# Two helices against a formiminotransferase subdomain

The target is the formiminotransferase C-terminal subdomain domain-containing protein from Candidatus Bathyarchaeota archaeon, possibly shown here as a single domain. The binder is a 64-residue minibinder.

Target sequence: MINFNVNLGTTSLRVARKVAKALHSEKGGLSGVKAIGVYMPREGQVQVGMVISDPEKTPLYRVMELVRLEARRYGVPVIGAEFCGPVPLKALVELVRYYLQVEGFTEDDILEVALAKAMGRWPF

Starting binder: MKDPQEQYIDLQEKLKEIQKDIPSSDLSFKEKLEKLLEETSKINKAIIDAFDQQFRLDELFGDD

Structure prediction before any mutation:
Amino acid sequence: MINFNVNLGTTSLRVARKVAKALHSEKGGLSGVKAIGVYMPREGQVQVGMVISDPEKTPLYRVMELVRLEARRYGVPVIGAEFCGPVPLKALVELVRYYLQVEGFTEDDILEVALAKAMGRWPF
Amino acid sequence: MKDPQEQYIDLQEKLKEIQKDIPSSDLSFKEKLEKLLEETSKINKAIIDAFDQQFRLDELFGDD
């Protein structure tokens, strides 16, 4: 239930489609990932548009790193990304664990979460 | 009938709108949470349908 889009440093929709195919669960990519190549007319960019149905099973860092790996085959860099819609906090915690290598990091280490819980205002 | 990529782009804009509008509304916290989850789920189902349509088109008419 995360909409995650990655912008590629190319104008080739074909490249975006090739990368998307490599990510797509039905083409041997990542479990719970659907992906398409998209031309964004307003931005004049191509992107890999993705839906991640279960970000606890298929974490965002794995998705991003596979996009980078597959785009490298065409000499194409990732030049940006965006979320569309709300993102679960737990999915972001996994990014901290992975990229900052803070293996014990949890939601409770986030100042605003700890304060909300201490005040009895954390409804999750 | 819109093509799936145009539909996908429009649905992304709707997601951005509800993510901004519902939290800013006059609804109670519980109503905001329930509405955000419900509206996001509806739009995500439509996005999945558009993705599946585009995926099939790419399989049938994909770039050579």

Nothing here was measured: the structures and the effects of every swap are computed predictions.

## The middle of helix 2

Trial 1 combined K45R and F51M, both on the binder's second helix. Lys45 had no lasting contact with the target. Phe51 lay across the target's strands, against Lys34, Ala35, Ile36, Gly49, Met50 and Val51. With both swaps in place, the starting design was predicted to be outperformed by a wide margin as a binder of the target. Met51 kept all of those neighbors except Gly49, and Arg45 still touched nothing. A flexible, unbranched side chain may suit this greasy patch better than a rigid ring, but the contacts don't explain so large a gain, and the swaps weren't tested apart. Both were carried forward in the new parent.

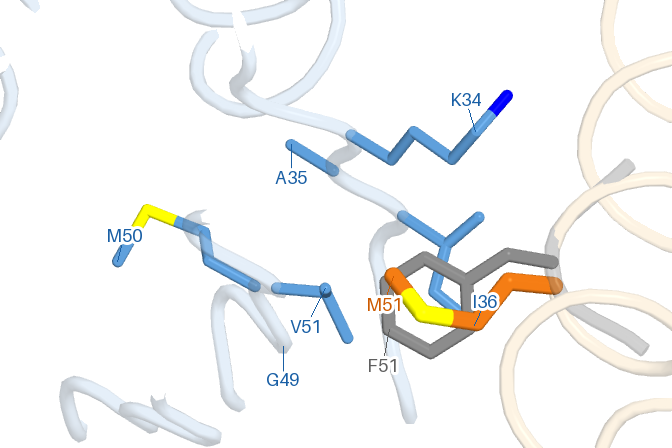
F51M beside the target's Lys34, Ala35, Ile36, Gly49, Met50 and Val51, with the old side chain gray, the new one orange and the target blue. Here and below, any dashes link polar atoms that lie close in one sampled model; the description keeps to bonds found in a majority of the models.

## Helix 1 over the strands

Trial 2 brought Q5R, E13M, I47G and D63E. In the parent, Gln5 rested on the target's Val38 and its side chain hydrogen-bonded to the backbone of Tyr39. Glu13 touched nothing, Ile47 grazed Asn3 and Val51, and Asp63 sat against Lys18. Together the swaps were predicted to weaken binding to the target, so the parent stayed. Arg5 moved to Leu13 and the backbone of Gly37, close to the target's Arg17. Two positive charges near each other probably repel, and the binder's Asp58 also lost its salt bridge with Arg17. The other three new residues made no lasting contact.

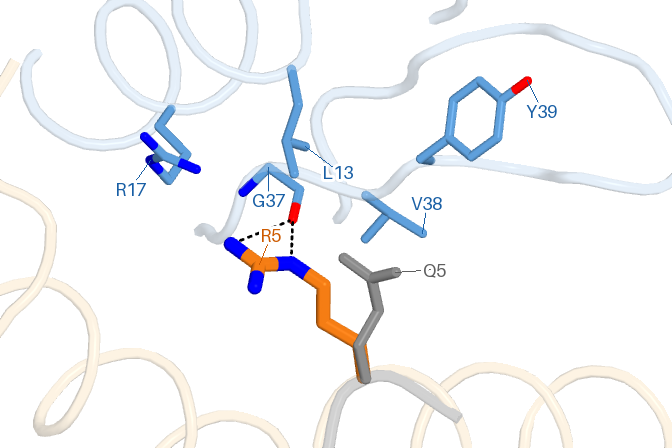
Q5R near the target's Leu13, Arg17, Gly37, Val38 and Tyr39.

Trial 3 paired Y8F with D58L. Tyr8 hydrogen-bonded to the target's Asn5 and lay on Ile36 and Val38, while Asp58 held Arg17 through a salt bridge. From what the model said, the pair likely had about no effect on binding, and the parent stayed. Phe8 kept its two hydrophobic neighbors and added Gly49, and Leu58 still leaned on Arg17 without the charge pairing. The retained hydrophobic contact may have offset the lost polar ones.

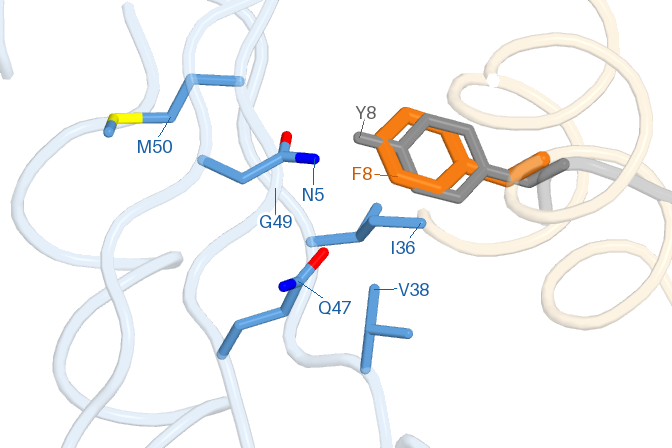
Y8F beside the target's Asn5, Ile36, Val38, Gln47, Gly49 and Met50.

## The Cys84 edge and the Lys27 loop

Trial 4 made L15I and F55Y. Leu15, on helix 1, sat against the target's Cys84 and Gly85. Phe55, on helix 2, covered His24, Glu26 and Lys27. The predicted binding call for the pair was a loss, and the parent stayed. Ile15 kept both neighbors, while Tyr55 let go of Lys27. Its added hydroxyl found no hydrogen bond, so it may have brought polarity without a return.

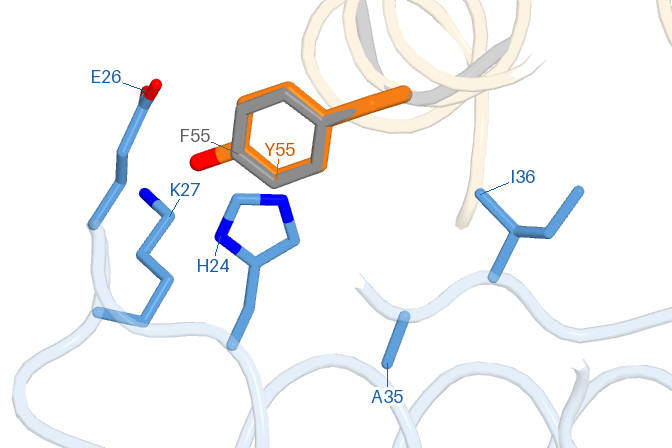
F55Y beside the target's His24, Glu26, Lys27, Ala35 and Ile36.

Trial 5 changed four positions: I9L, L15A, Q19Y and D52W. Ile9 touched the target's Val38 and Met40, and Leu15 touched Cys84 and Gly85. Gln19 lay on Gly85 and Pro86, with a side-chain hydrogen bond to the backbone of Gly85, and Asp52 formed a salt bridge with Lys34. The model suggested that the set left affinity for the target far lower than before, so the parent stayed. Leu9 lost Met40, Ala15 lost Gly85, Tyr19 only skimmed its old neighbors and Trp52 touched nothing. The likeliest reason is the loss of contact at all four positions at once.

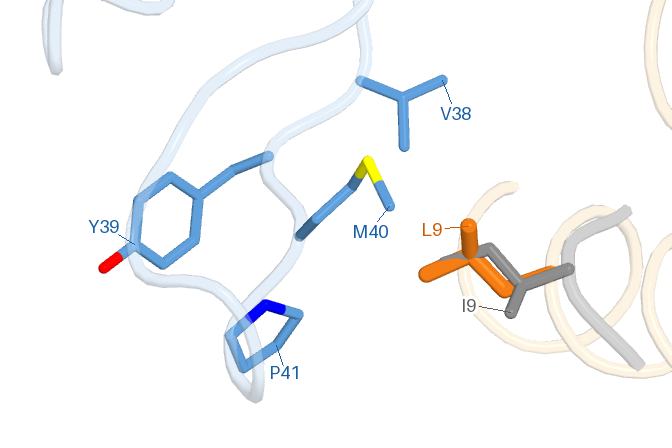
I9L beside the target's Val38, Tyr39, Met40 and Pro41.

Trial 6 brought I9V, L15M, K16I and D58A. Ile9 and Leu15 had the contacts just described, Lys16 paired with the target's Glu82 and lay on Cys84, and Asp58 paired with Arg17. As a binder of the target, the parent was predicted to be much the better of the two, and it stayed. Met15 held its ground, but Val9 lost Val38, Ile16 merely brushed Cys84 and Ala58 touched nothing. Two salt bridges went at once, which probably hurt.

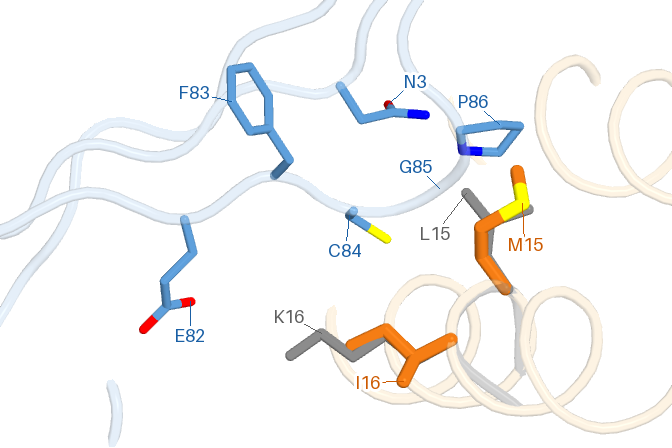
L15M and K16I beside the target's Asn3, Glu82, Phe83, Cys84, Gly85 and Pro86.

Trial 7 tried Q5E, I9F, T40S and F55H. Gln5 touched Val38 and the backbone of Tyr39, Ile9 touched Val38 and Met40, Thr40 touched Pro86, and Phe55 covered His24, Glu26 and Lys27. The set was predicted to leave binding to the target about unchanged, and the parent stayed. Glu5 lost its hydrogen bond, while Phe9 and Ser40 kept their contacts. His55 turned to His24 and Ile36, and its side chain hydrogen-bonded to the backbone of Ala35. That new bond may have made up for the lost one.

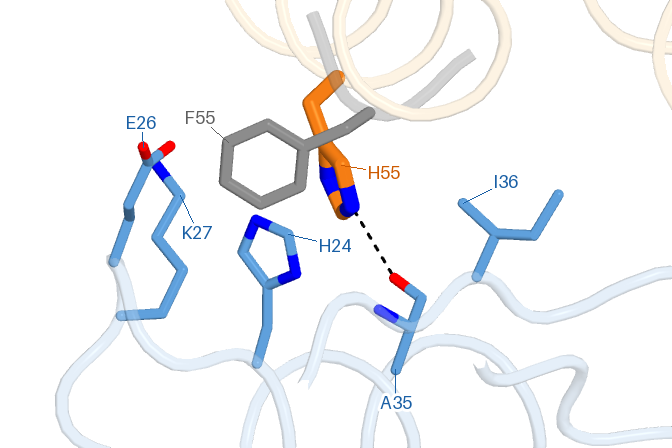
F55H beside the target's His24, Glu26, Lys27, Ala35 and Ile36.

## Charges along helix 2

Trial 8 combined L15F, I48A, D52E and E59D. Leu15 sat on Cys84 and Gly85, and Ile48 on the target's Met1 and Lys34. Asp52 paired with Lys34, and Glu59 with Lys27. From what the model said, the set likely diminished binding, and the parent stayed. Phe15 reached Pro86 as well, and both acidic replacements kept their salt bridges, though Glu52 also came near the target's Glu26. Ala48 touched nothing, probably because it is too small to fill the space Ile48 had occupied.

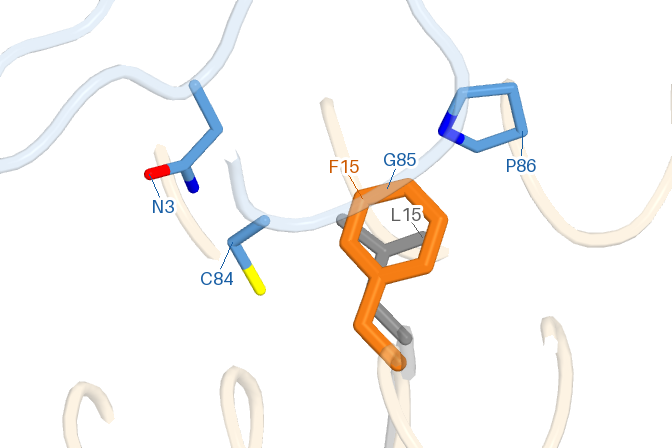
L15F beside the target's Asn3, Cys84, Gly85 and Pro86.

Trial 9 made D52N and E59K, at the two acidic residues paired with the target's Lys34 and Lys27. The predicted binding call for the pair was a loss, and the parent stayed. Asn52 kept a hydrogen bond to Lys34 but not the charge. Lys59 lay against Lys27, where two positive charges likely repel.

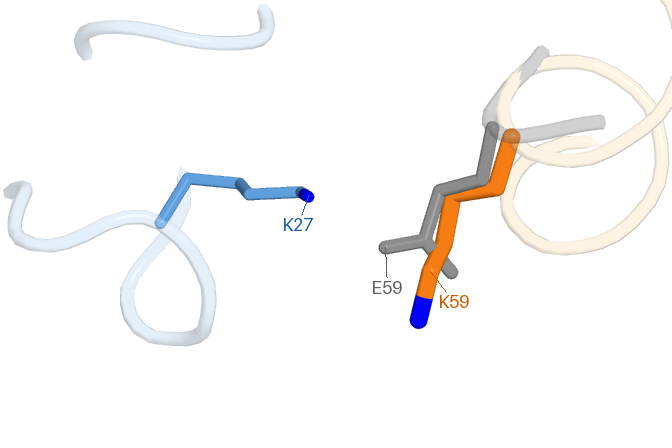
E59K beside the target's Lys27.

## Both helices, end to end

Trial 10 brought Q12R, L15W, F55I and D58Y. Gln12 hydrogen-bonded to the target's Asn5 and lay on Cys84. Leu15 sat on Cys84 and Gly85, Phe55 covered the loop at His24, Glu26 and Lys27, and Asp58 paired with Arg17. The model suggested that the set left affinity for the target far lower than before, and the parent stayed. Arg12 gained a salt bridge with Glu82 and a hydrogen bond to the target's Gln47, and Trp15 added Pro86. Ile55 kept only Ile36, and Tyr58 leaned on Arg17 without a salt bridge. The losses on helix 2 may have outweighed the gains on helix 1, though the contacts don't settle it.

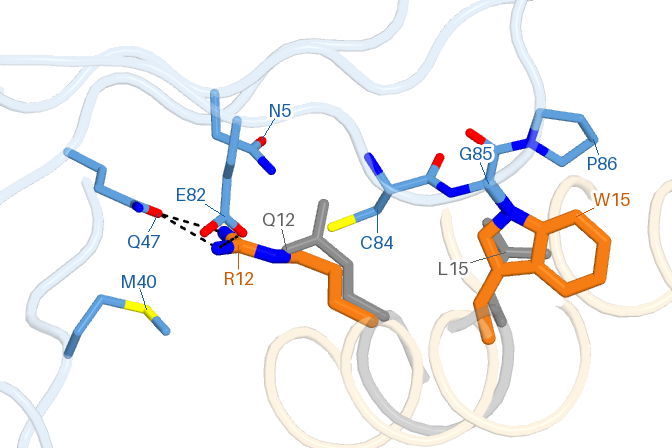
Q12R and L15W beside the target's Asn5, Met40, Gln47, Glu82, Cys84, Gly85 and Pro86.

Trial 11 paired F55M with D58I, changing the residues over the His24 to Lys27 loop and beside Arg17. The parent was predicted to remain the better binder of the target, and it stayed. Met55 kept His24 and Lys27 but not Glu26, and Ile58 touched Arg17 without a salt bridge. Met55 lacks the aromatic ring of Phe55, which may matter on this loop.

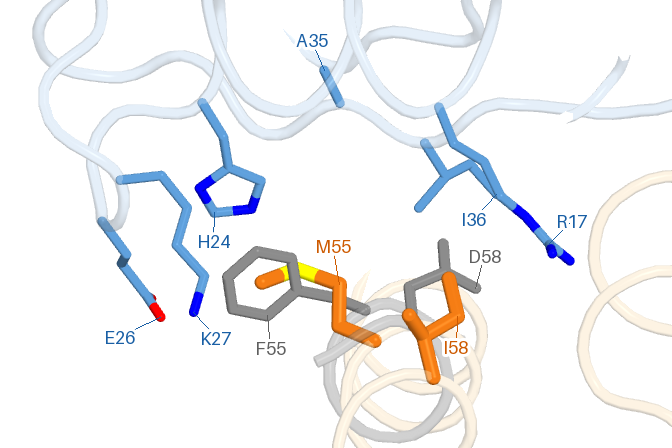
F55M and D58I beside the target's Arg17, His24, Glu26, Lys27, Ala35 and Ile36.

Trial 12 paired I9M with E59Q. Ile9 touched Val38 and Met40, and Glu59 paired with Lys27. The pair was predicted to leave binding to the target about unchanged, and the parent stayed. Met9 kept Val38 only, and Gln59 stayed against Lys27 without a salt bridge. Unlike Lys59, Gln59 brings no positive charge to repel Lys27, which may be why it was tolerated.

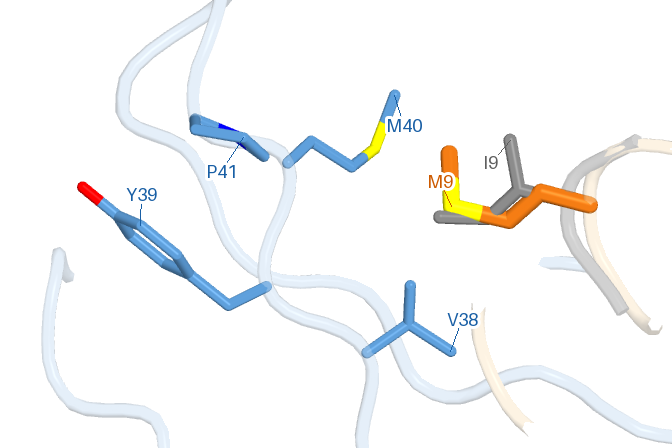
I9M beside the target's Val38, Tyr39, Met40 and Pro41.

Trial 13 combined Y8F, T40S, I48M and F55H. Tyr8 touched Asn5, Ile36 and Val38, Thr40 touched Pro86, Ile48 touched Met1 and Lys34, and Phe55 covered the loop. From what the model said, the set likely diminished binding, and the parent stayed. Phe8 and Met48 each gained a neighbor, and His55 hydrogen-bonded to His24 and the backbone of Ala35. But Ser40 lost Pro86, and the unchanged Gln19 lost Gly85 and Pro86, so weaker contact at that edge is the likeliest cause.

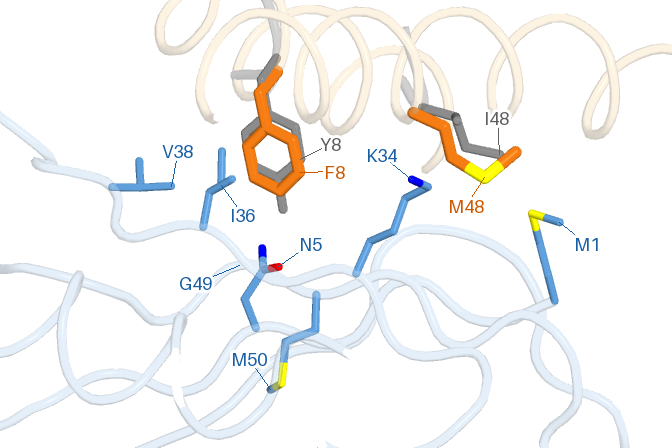
Y8F and I48M beside the target's Met1, Asn5, Lys34, Ile36, Val38, Gly49 and Met50.

## Helix 1 and the edges of the sheet

Trial 14 made Q5Y and Q19Y. Gln5 rested on Val38 and bonded to the backbone of Tyr39, and Gln19 lay on Gly85 and Pro86 with its bond to the backbone of Gly85. The predicted binding call for the pair was a loss, and the parent stayed. Tyr5 reproduced the old contacts, but Tyr19 only grazed Pro86. The lost hydrogen bond to Gly85 is a plausible cause.

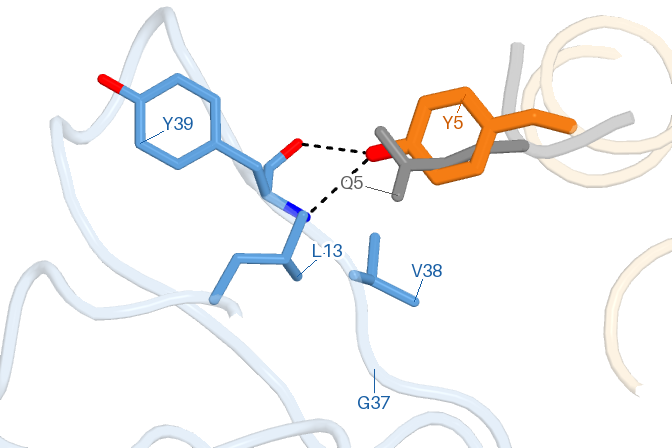
Q5Y beside the target's Leu13, Gly37, Val38 and Tyr39.

Trial 15 brought I9F, K16R, F29A and S41D. Ile9 touched Val38 and Met40, and Lys16 paired with Glu82 and lay on Cys84. Phe29 and Ser41 had no lasting contact. The model suggested that the set left affinity for the target higher than before, a plain gain, and all four swaps were carried into a new parent. Phe9 and Arg16 kept every contact of the residues they replaced, Ala29 touched nothing and Asp41 just reached Met1. The larger Phe9 may cover its hydrophobic patch more fully, but no swap was tested alone.

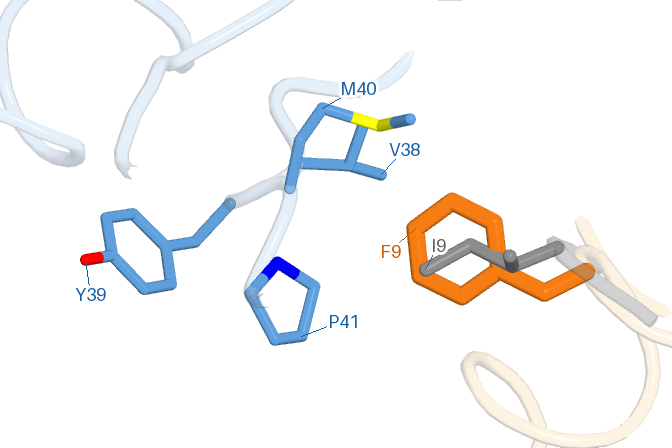
I9F beside the target's Val38, Tyr39, Met40 and Pro41.

Trial 16 tried Q19N, I47Y, I48T and D58E on that new parent. Gln19 held Gly85 and Pro86, Ile47 grazed Asn3 and Val51, Ile48 lay on Met1, Lys34 and Val51, and Asp58 paired with Arg17. The parent was predicted to be by far the better binder of the target, and it stayed. Asn19 lost its hydrogen bond, Tyr47 settled on Val51 and Glu58 kept its salt bridge. Thr48, smaller and more polar, kept only Lys34, which probably cost hydrophobic contact.

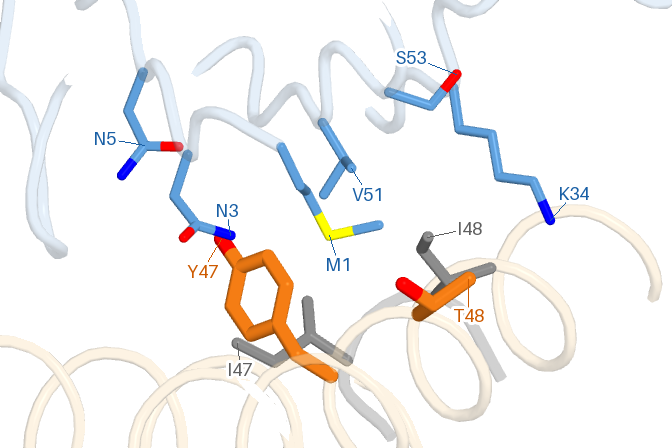
I48T and I47Y beside the target's Met1, Asn3, Asn5, Lys34, Val51 and Ser53.

## What this target wants from a binder

The best design overall was the one from trial 15, predicted to bind far better than the start.

Best binder: MKDPQEQYFDLQEKLREIQKDIPSSDLSAKEKLEKLLEETDKINRAIIDAMDQQFRLDELFGDD

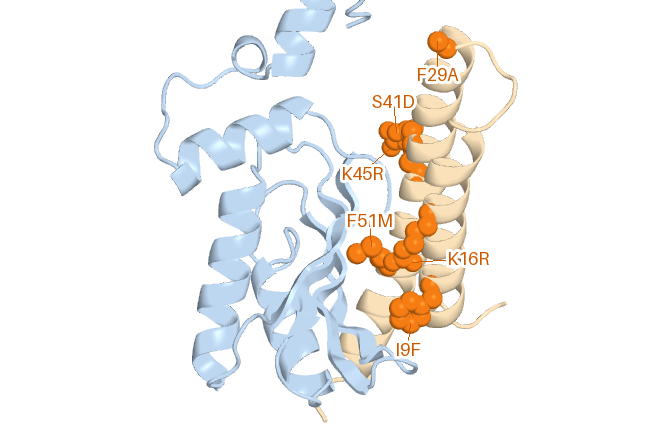
The whole complex, with the target pale blue, the binder pale orange and the side chains that differ from the start shown as orange spheres.

The predictions favor a hydrophobic center flanked by matched charges. On helix 2, they favor Met51 and Ile48 over the strands; Ala, Met and Thr at 48 all came in losing sets. On helix 1, position 9 wants a sizeable hydrophobic residue: Phe and Met appeared in sets that held level or gained, Leu and Val only in losing ones. Leu15 is best left alone, since every replacement, smaller or larger, came in a losing set. So is Gln19, whose side chain reaches the backbone of Gly85.

Around the rim, a positive residue at 16 suits Glu82, and Asp52 suits Lys34. Position 59 should not be positive, because it faces Lys27. Asp58 pairs with Arg17, though Leu58 was tolerated once. Phe55 remains the safest choice over the loop, with His a possible alternative. Position 5 should avoid Arg, which sits too near Arg17.

Most of these swaps traveled in company, so each lesson is a lean, not a proof.